A minibinder for a DUF2190 family protein

Our target was a DUF2190 family protein from the TACK group of archaea, and the chain used here may be just one domain of it.

Target sequence: MEVYIMADNSGFPECEIGDLISSLTDSTVLNLEAEADITKGWPVYLSSDLKVSPCTGNENAIGIALQSVSAGQPCPVCVRGAVKVEAAGAITRGAAVQASANGKVAQLSDQAVDEGGTSTYTIYYARKLGIALCSASADGDQILILVGK

The site combined strands and loops. It offered hydrophobic side chains at F12, L24, I131, L133, L144 and L146, positive charges at R80, R93 and K128, and a negative charge at D26. Its backbone was also open to hydrogen bonding.

The starting minibinder, a helical chain of 64 residues, was this: QSENEFLRELLQDLIEGLKSGKVSPENGQEVAEVIEEMVEKINATEEVKELFQEFKRAVEEAMQ

Here is the predicted structure of the unmutated complex.
């Protein structure tokens, strides 16, 4: 295993992943029932009416879980606000971000969609979780994002 | 105050990113709305307020 010293580029080293930085911006938090166990700081998506599940990839996240909760319990989800998160790779400051595996976020991709041997480019705006307020240089870096579609 | 230092660094980097093409004008425009809210909420210093105006001008120039 290669050892990498993860960087905290958020500007708020006293905060942990999943913390809402309410001193920086106003926020909106919804309490939505979890359909699976959710870890604090993970992106979540609507897995059924008014219920959320943790993203395991690039699902259409609606926000970031502010607490770890068990399935069946209400989860406080930040749907607008500044939240500390973990990056899944390089992210350019100011870029849109999307959910990624393992509770991380990645830069929103406009990846080509191959539909029978012809590449097309589609921006998947439904996947946009928010905007990076800091850059990340590597997987595991901590950054601040503004959640909000 | 750490919020003012955060915004100062963010604004400086966004201005540079717009000039170099690393930050798209569309993303800059969206971020400008958010930063305006932050500037009002944190009682930003005059330095941060001036940087915000410079950032807004950079976004407008990049849109042209």
């Amino acid at each position: 295993m290669e050892v990498y010293i993860m960087a905290d580029n958020s500007g708020f080293p006293e905060c942990e992943i999943g913390d809402l930085i309410s001193s920086l911006t106003d926020s909106t938090v919804l309490n939505l029932e979890a359909e699976a166990d959710i870890t604090k700081g993970w992106p979540v998506y609507l897995s059924s009416d008014l219920k959320v599940s943790p993203c395991t990839g690039n699902e259409n996240a609606i926000g970031i879980a502010l607490q770890s909760v068990s399935a069946g319990q209400p989860c406080p989800v930040c749907v607008r606000g500044a939240v500390k998160v973990e990056a899944a790779g390089a992210i350019t400051r100011g870029a849109a971000v999307q959910a990624s595996a393992n509770g991380k976020v990645a830069q929103l991709s406009d990846q080509a969609v191959d539909e029978g041997g012809t590449s097309t480019y589609t921006i998947y705006y439904a996947r946009k979780l928010g905007i990076a307020l800091c850059s990340a240089s590597a997987d595991g870096d901590q950054i601040l994002i503004l959640v909000g579609k | 105050q750490s919020e003012n230092e955060f915004l100062r660094e963010l604004l400086q980097d966004l201005i540079e990113g717009l000039k170099s093409g690393k930050v798209s004008p569309e993303n800059g425009q969206e971020v400008a709305e958010v930063i305006e809210e932050m500037v009002e909420k944190i009682n930003a210093t005059e330095e941060v307020k001036e940087l915000f105006q410079e950032f807004k001008r950079a976004v407008e120039e990049a849109m042209q």

On the binder's first helix, F6 lay against target F12, L24, L133, C134 and L144, while L10 and D13 met target R93. On the second helix, V31, V34 and M38 covered hydrophobic surface, and E30, E37 and K41 formed salt bridges with target K128, R80 and D26, respectively.

Every structure and effect you will meet was computed, and none was confirmed by experiment. Each mutant was made from the best design up to that point, which we will call the working design, and compared with it.

Mutant 1. We begin with S to Y at position 2, V to L at position 31 and K to R at position 56, which together left predicted binding about the same. Binder Y2 rested on target F12 and P13, where serine had only grazed F12. L31 met target I131 just as valine had, and position 56, on the third helix, made no lasting contact either way. Meanwhile, binder F6 lost target C134, so small gains and losses may have cancelled. The starting sequence remained the working design.

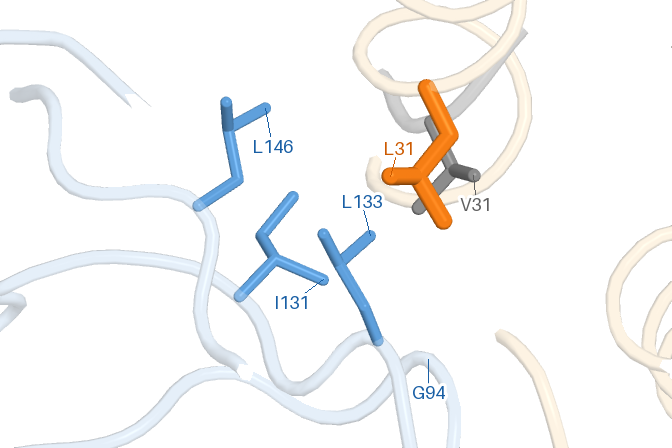
V to L at binder position 31, with the old side chain in gray, the new one in orange, and target G94, I131, L133 and L146 in blue. The close-ups each come from a single predicted structure, whose polar contacts are dashed; a bond that most other predictions lack is treated as absent in the text.

Mutant 2. Changing F to L at position 6 and L to R at position 10 was predicted to diminish binding. The mutant could not be placed reliably on the target, so we can reason only from the old contacts. Leucine would probably cover less of the hydrophobic patch than the phenylalanine ring had. Binder L10 had leaned on target R93 and L133, where an arginine would bring like charges together. Either mutation could have been responsible, and neither was kept.

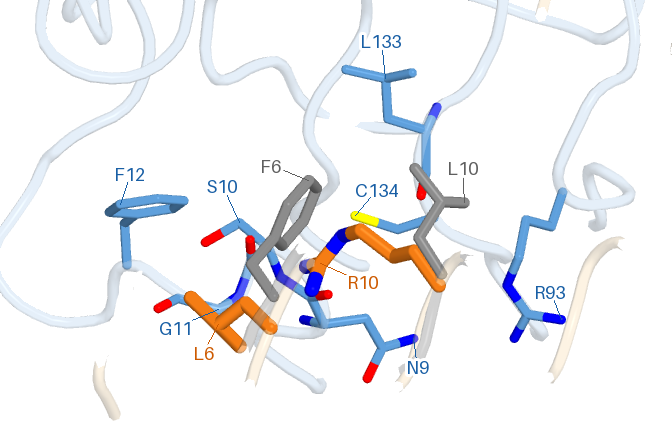
F to L at position 6 and L to R at position 10, laid onto the earlier design's pose, with target residues including F12, R93 and L133.

Mutant 3. Next came E to R at position 3, N to S at position 27 and V to L at position 31, and predicted binding diminished. Binder E3 had hydrogen bonded to target S23, N27 had done so to the backbone of target G94, and V31 had touched target I131. A longer, oppositely charged arginine and a shorter serine might each have broken a hydrogen bond, but the mutant's placement was too uncertain to tell. The working design stood.

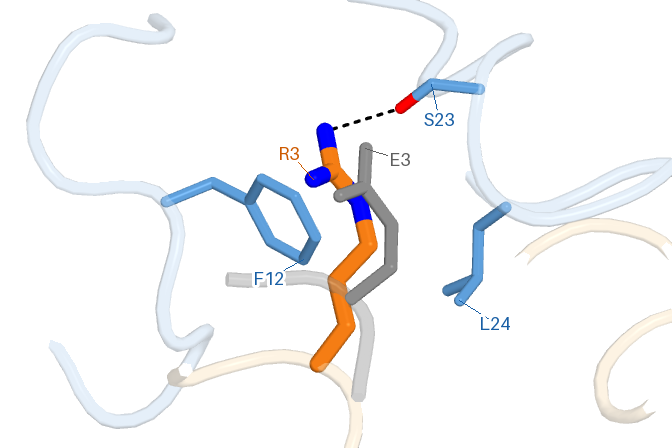
E to R at position 3, with target F12, S23 and L24.

Mutant 4. The pair E to Q at position 3 and I to V at position 42 was predicted to diminish binding. Both original binder residues had rested on target L24, one from each of the first two helices. These look like gentle mutations, removing just a charge and a methyl group, yet no dependable complex emerged. Perhaps together they loosened the hold on that target loop. Both were dropped.

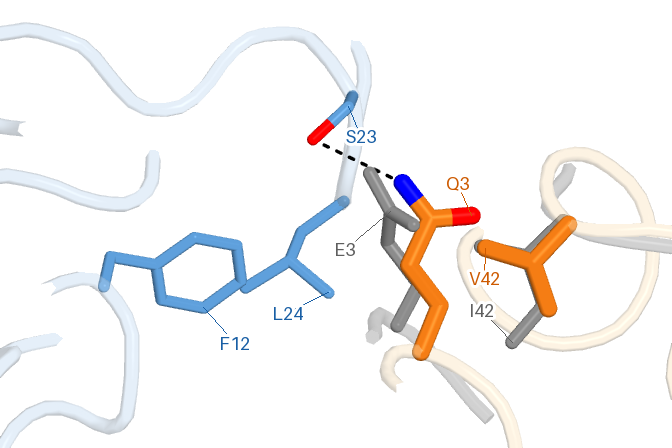
E to Q at position 3 and I to V at position 42, with target F12, S23 and L24.

Mutant 5. With F to E at position 6 and N to Q at position 27, the prediction was for diminished binding. There was no trustworthy arrangement to inspect, but consider what binder F6 had been covering. Burying a carboxylate among the target's leucines would mean stripping away its water with little in return. The longer glutamine may also have missed the backbone of target G94. Neither mutation went forward.

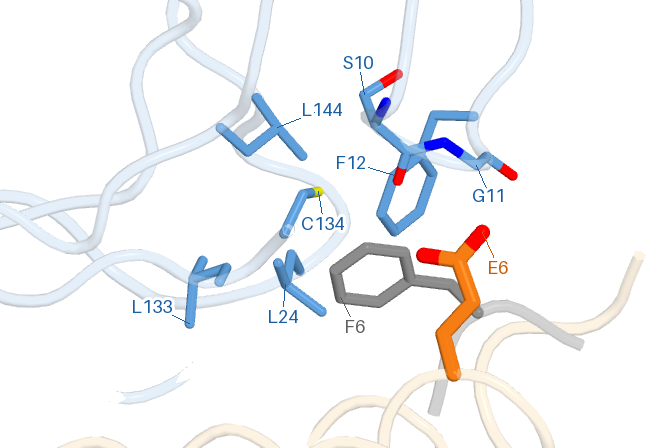
F to E at position 6, with target residues including F12, L24, L133 and L144.

Mutant 6. This one combined E to K at position 3, F to L at position 6 and E to Y at position 37, and was predicted to diminish binding. The mutations reversed a charge beside target S23, took the aromatic ring off the hydrophobic patch and removed the acid that had paired with target R80. With the binder's position unresolved, we cannot divide the cost among them. The set was discarded.

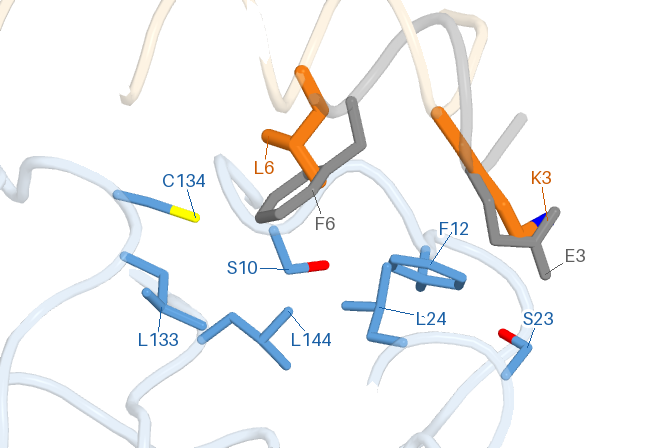
F to L at position 6 and E to K at position 3, with target residues including F12, S23, L24 and L133.

Mutant 7. After D to P at position 13 and E to H at position 37, predicted binding diminished. Both binder acids had formed salt bridges, D13 with target R93 and E37 with target R80, and neither replacement offered a negative charge. Proline, lacking a backbone amide hydrogen, may also have disturbed the first helix. These remain inferences, since the mutant found no convincing fit, and the starting sequence stayed in place.

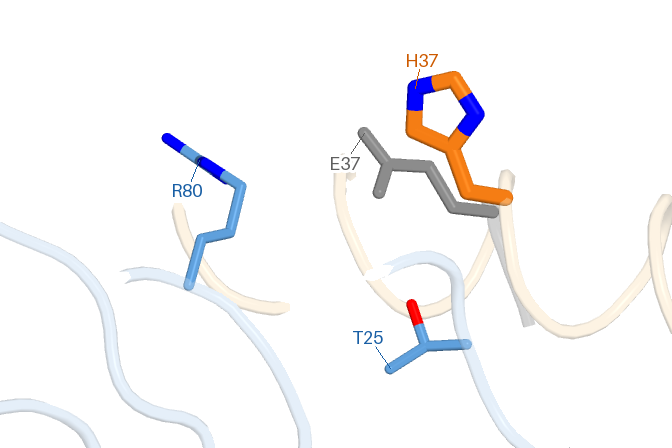
E to H at position 37, with target T25 and R80.

Mutant 8. Now take S to Y at position 2, G to N at position 17 and N to D at position 27, which were predicted to boost binding greatly. Where glycine had made no lasting contact, binder N17 hydrogen bonded to the backbone of target R93. D27 traded the hydrogen bond with target G94 for a salt bridge with target K128. Binder V23 also settled onto G94, while Y2 only brushed target G11 and F12. The new polar links seem the likeliest explanation, although no mutation was tested alone. All three entered the working design.

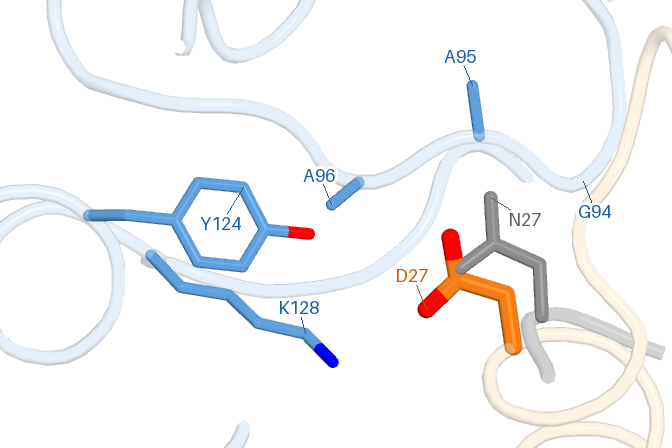
N to D at position 27, with target G94, A95, A96, Y124 and K128.

Mutant 9. Changing L to I at position 10 and D to E at position 13 diminished predicted binding sharply. Binder E13 kept the salt bridge with target R93, and L14 gained contact with that arginine. I10, however, touched R93 without reaching target L133 as leucine had. Isoleucine branches closer to the backbone, so its shape may have suited this surface less well, though the longer acid could also have mattered. The working design remained mutant 8.

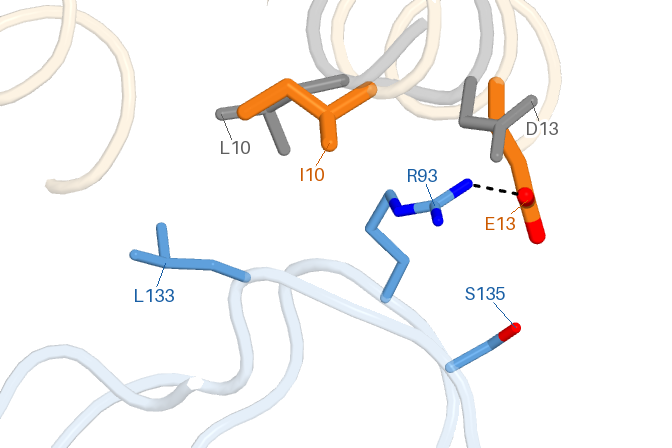
L to I at position 10 and D to E at position 13, with target R93, L133 and S135.

Mutant 10. The combination of L to M at position 14 and E to I at position 30 was predicted to diminish binding. Binder M14 pressed on target G94, which leucine had only skimmed, and Y2 picked up target P13. I30 stayed against target I131 but could not preserve glutamate's salt bridge with target K128. Plausibly, the added packing did not repay the lost charge pair. Both mutations were set aside.

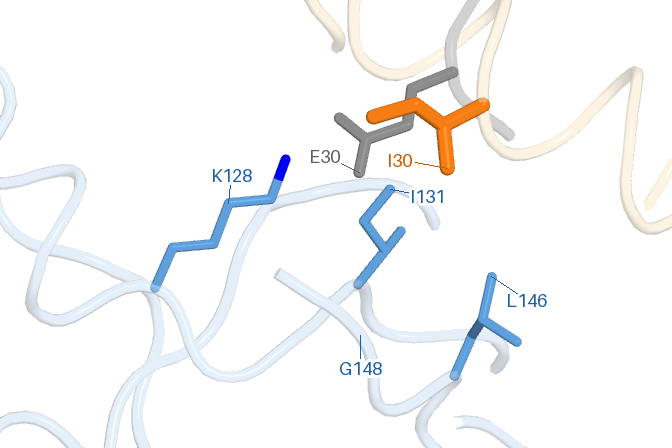
E to I at position 30, with target K128, I131, L146 and G148.

Mutant 11. Here we had L to E at position 10, D to W at position 27 and V to M at position 34, and predicted binding was greatly diminished. The new contacts could not be established. Going by the old ones, glutamate put a charge beside target L133, tryptophan replaced a small partner of target K128 with a bulky neutral ring, and methionine needed more room at target L146. Any of these might have hurt, and none was retained.

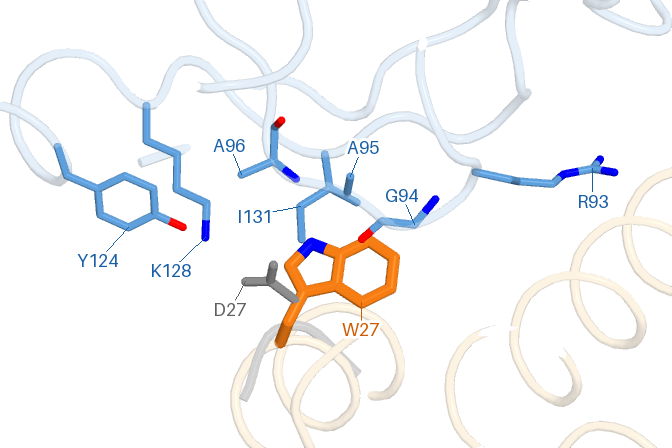
D to W at position 27, laid onto the earlier design's pose, with target residues including G94, K128 and I131.

Mutant 12. A single mutation, L to K at position 14, was predicted to diminish binding severely. Binder L14 had made only glancing contact with target R93 and G94, yet the lysine version had no reliable placement. A positive charge near R93 may have been repelled, or the leucine may have supported the binder's own fold. Light contact evidently did not make this position free to vary, and leucine stayed.

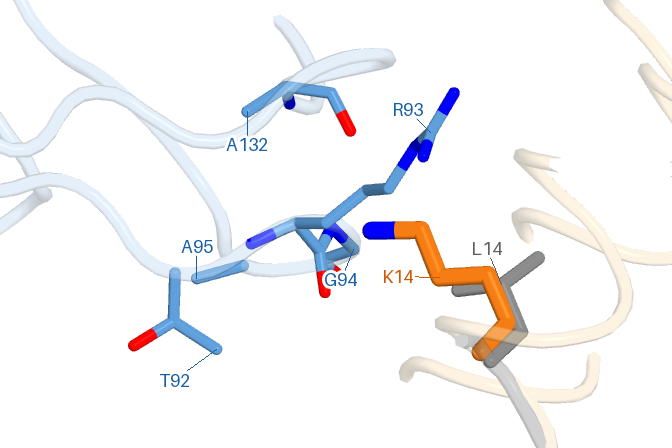
L to K at position 14, laid onto the earlier design's pose, with target T92, R93, G94, A95 and A132.

Mutant 13. The pair Y to S at position 2 and K to R at position 56 was predicted to boost binding. Binder Y2 had only brushed target G11 and F12, and the restored serine made no persistent contact. Neither lysine nor arginine at position 56 engaged the target steadily. The contacts did not explain the gain, but both mutations were carried into the working design.

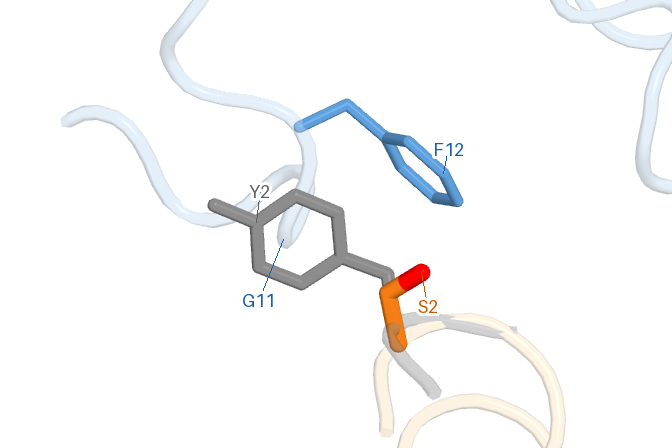
Y to S at position 2, with target G11 and F12.

Mutant 14. With I to R at position 42, predicted binding diminished. Isoleucine had by now only grazed target S23 and L24, whereas arginine hydrogen bonded to the backbone of target S22 and S23 and lay along S23, L24 and T25. But notice its binder neighbor K41, which lost its own hydrogen bond to S22 and its packing against S23 and T25. The arginine seems to have displaced a residue already serving that loop. Isoleucine was retained.

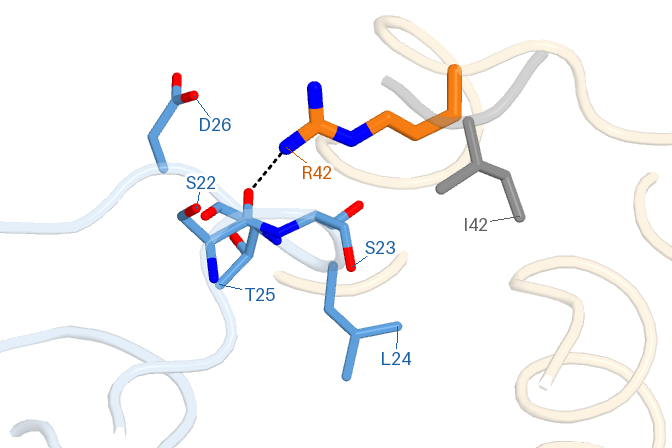
I to R at position 42, with target S22, S23, L24, T25 and D26.

Mutant 15. On its own, N to Q at position 17 was predicted to diminish binding steeply. Binder N17 had hydrogen bonded to the backbone of target R93, and with glutamine the whole arrangement became uncertain. The two side chains carry the same amide and differ by one methylene, which suggests that reach mattered: a backbone partner has little freedom to adjust. Asparagine stayed.

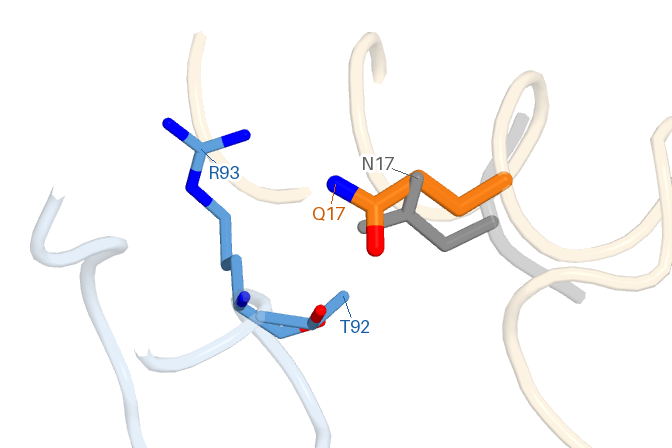
N to Q at position 17, with target T92 and R93.

Mutant 16. Changing V to I at position 39 boosted predicted binding. Neither residue at this second-helix position had lasting contact with the target. Elsewhere, binder V31 eased away from target I131, and M38 from target L133, so the contacts offered no account of the gain. The extra methyl group may have improved packing within the binder, but that is conjecture. I39 joined the working design.

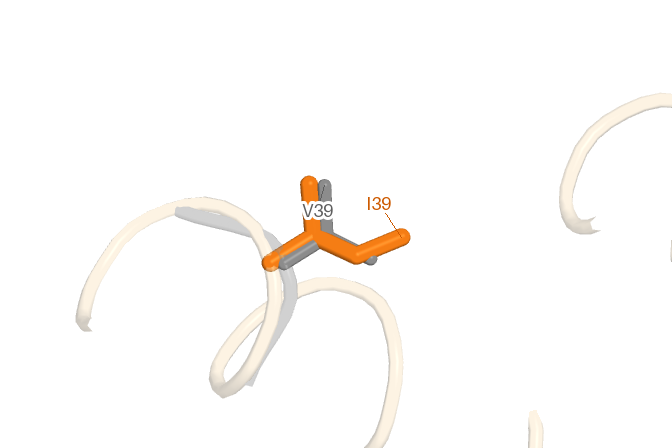
V to I at position 39, with no target residue near enough to be drawn.

Mutant 17. Together, S to Y at position 2 and V to L at position 31 were predicted to diminish binding. Binder L31 sat against target I131, which valine now only skimmed, and Y2 brushed target G11, F12 and P13, where serine had grazed F12. However, binder E3 lost its packing with target S23 and L24, and F6 lost target C134. The larger side chains may have shifted the first helix. The same pair had been part of the neutral mutant 1, so its effect probably depended on the surrounding sequence. Neither mutation was kept.

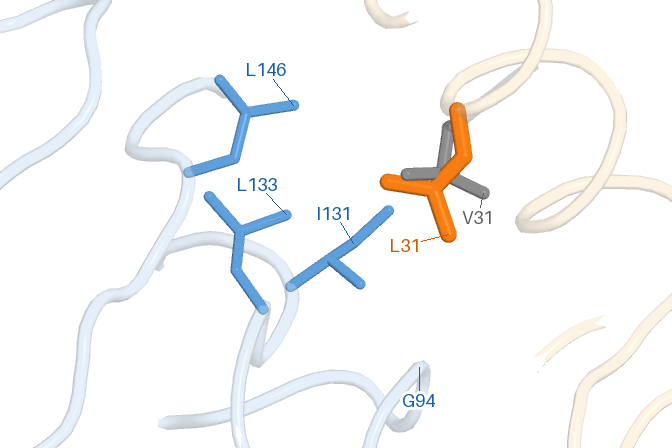
V to L at position 31, with target G94, I131, L133 and L146.

The best design overall was mutant 16, predicted to bind far better than the start. It carried G to N at position 17, N to D at position 27, V to I at position 39 and K to R at position 56, with position 2 back at serine.

Final sequence: QSENEFLRELLQDLIENLKSGKVSPEDGQEVAEVIEEMIEKINATEEVKELFQEFRRAVEEAMQ

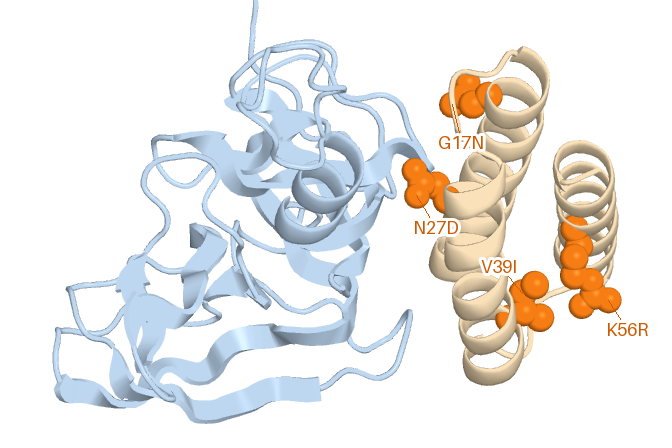
The whole final complex, with the target in pale blue, the binder in pale orange and the side chains that differ from the start as orange spheres.

So what did this target want from a binder? The predictions favored a hydrophobic center, with aromatic F6 on the target patch around F12, L24, L133 and L144, leucine at position 10 reaching target L133, and V34 on target L146. Around it they favored acids facing the target's positive charges: D13 with R93, D27 and E30 with K128, and E37 with R80. Most of these positions were changed only in combination, so their separate contributions remain inferred.

Single mutations gave clearer predicted preferences: the short amide of N17 against the backbone of target R93, leucine over lysine at position 14, and isoleucine at positions 39 and 42. The target loop from S22 to D26 was held by binder E3, M38 and K41. The predictions disfavored designs that put charges at binder positions 6, 10 or 14, removed the salt-bridging acids, lengthened the side chain at position 17, or added contacts at the expense of a well-placed neighbor.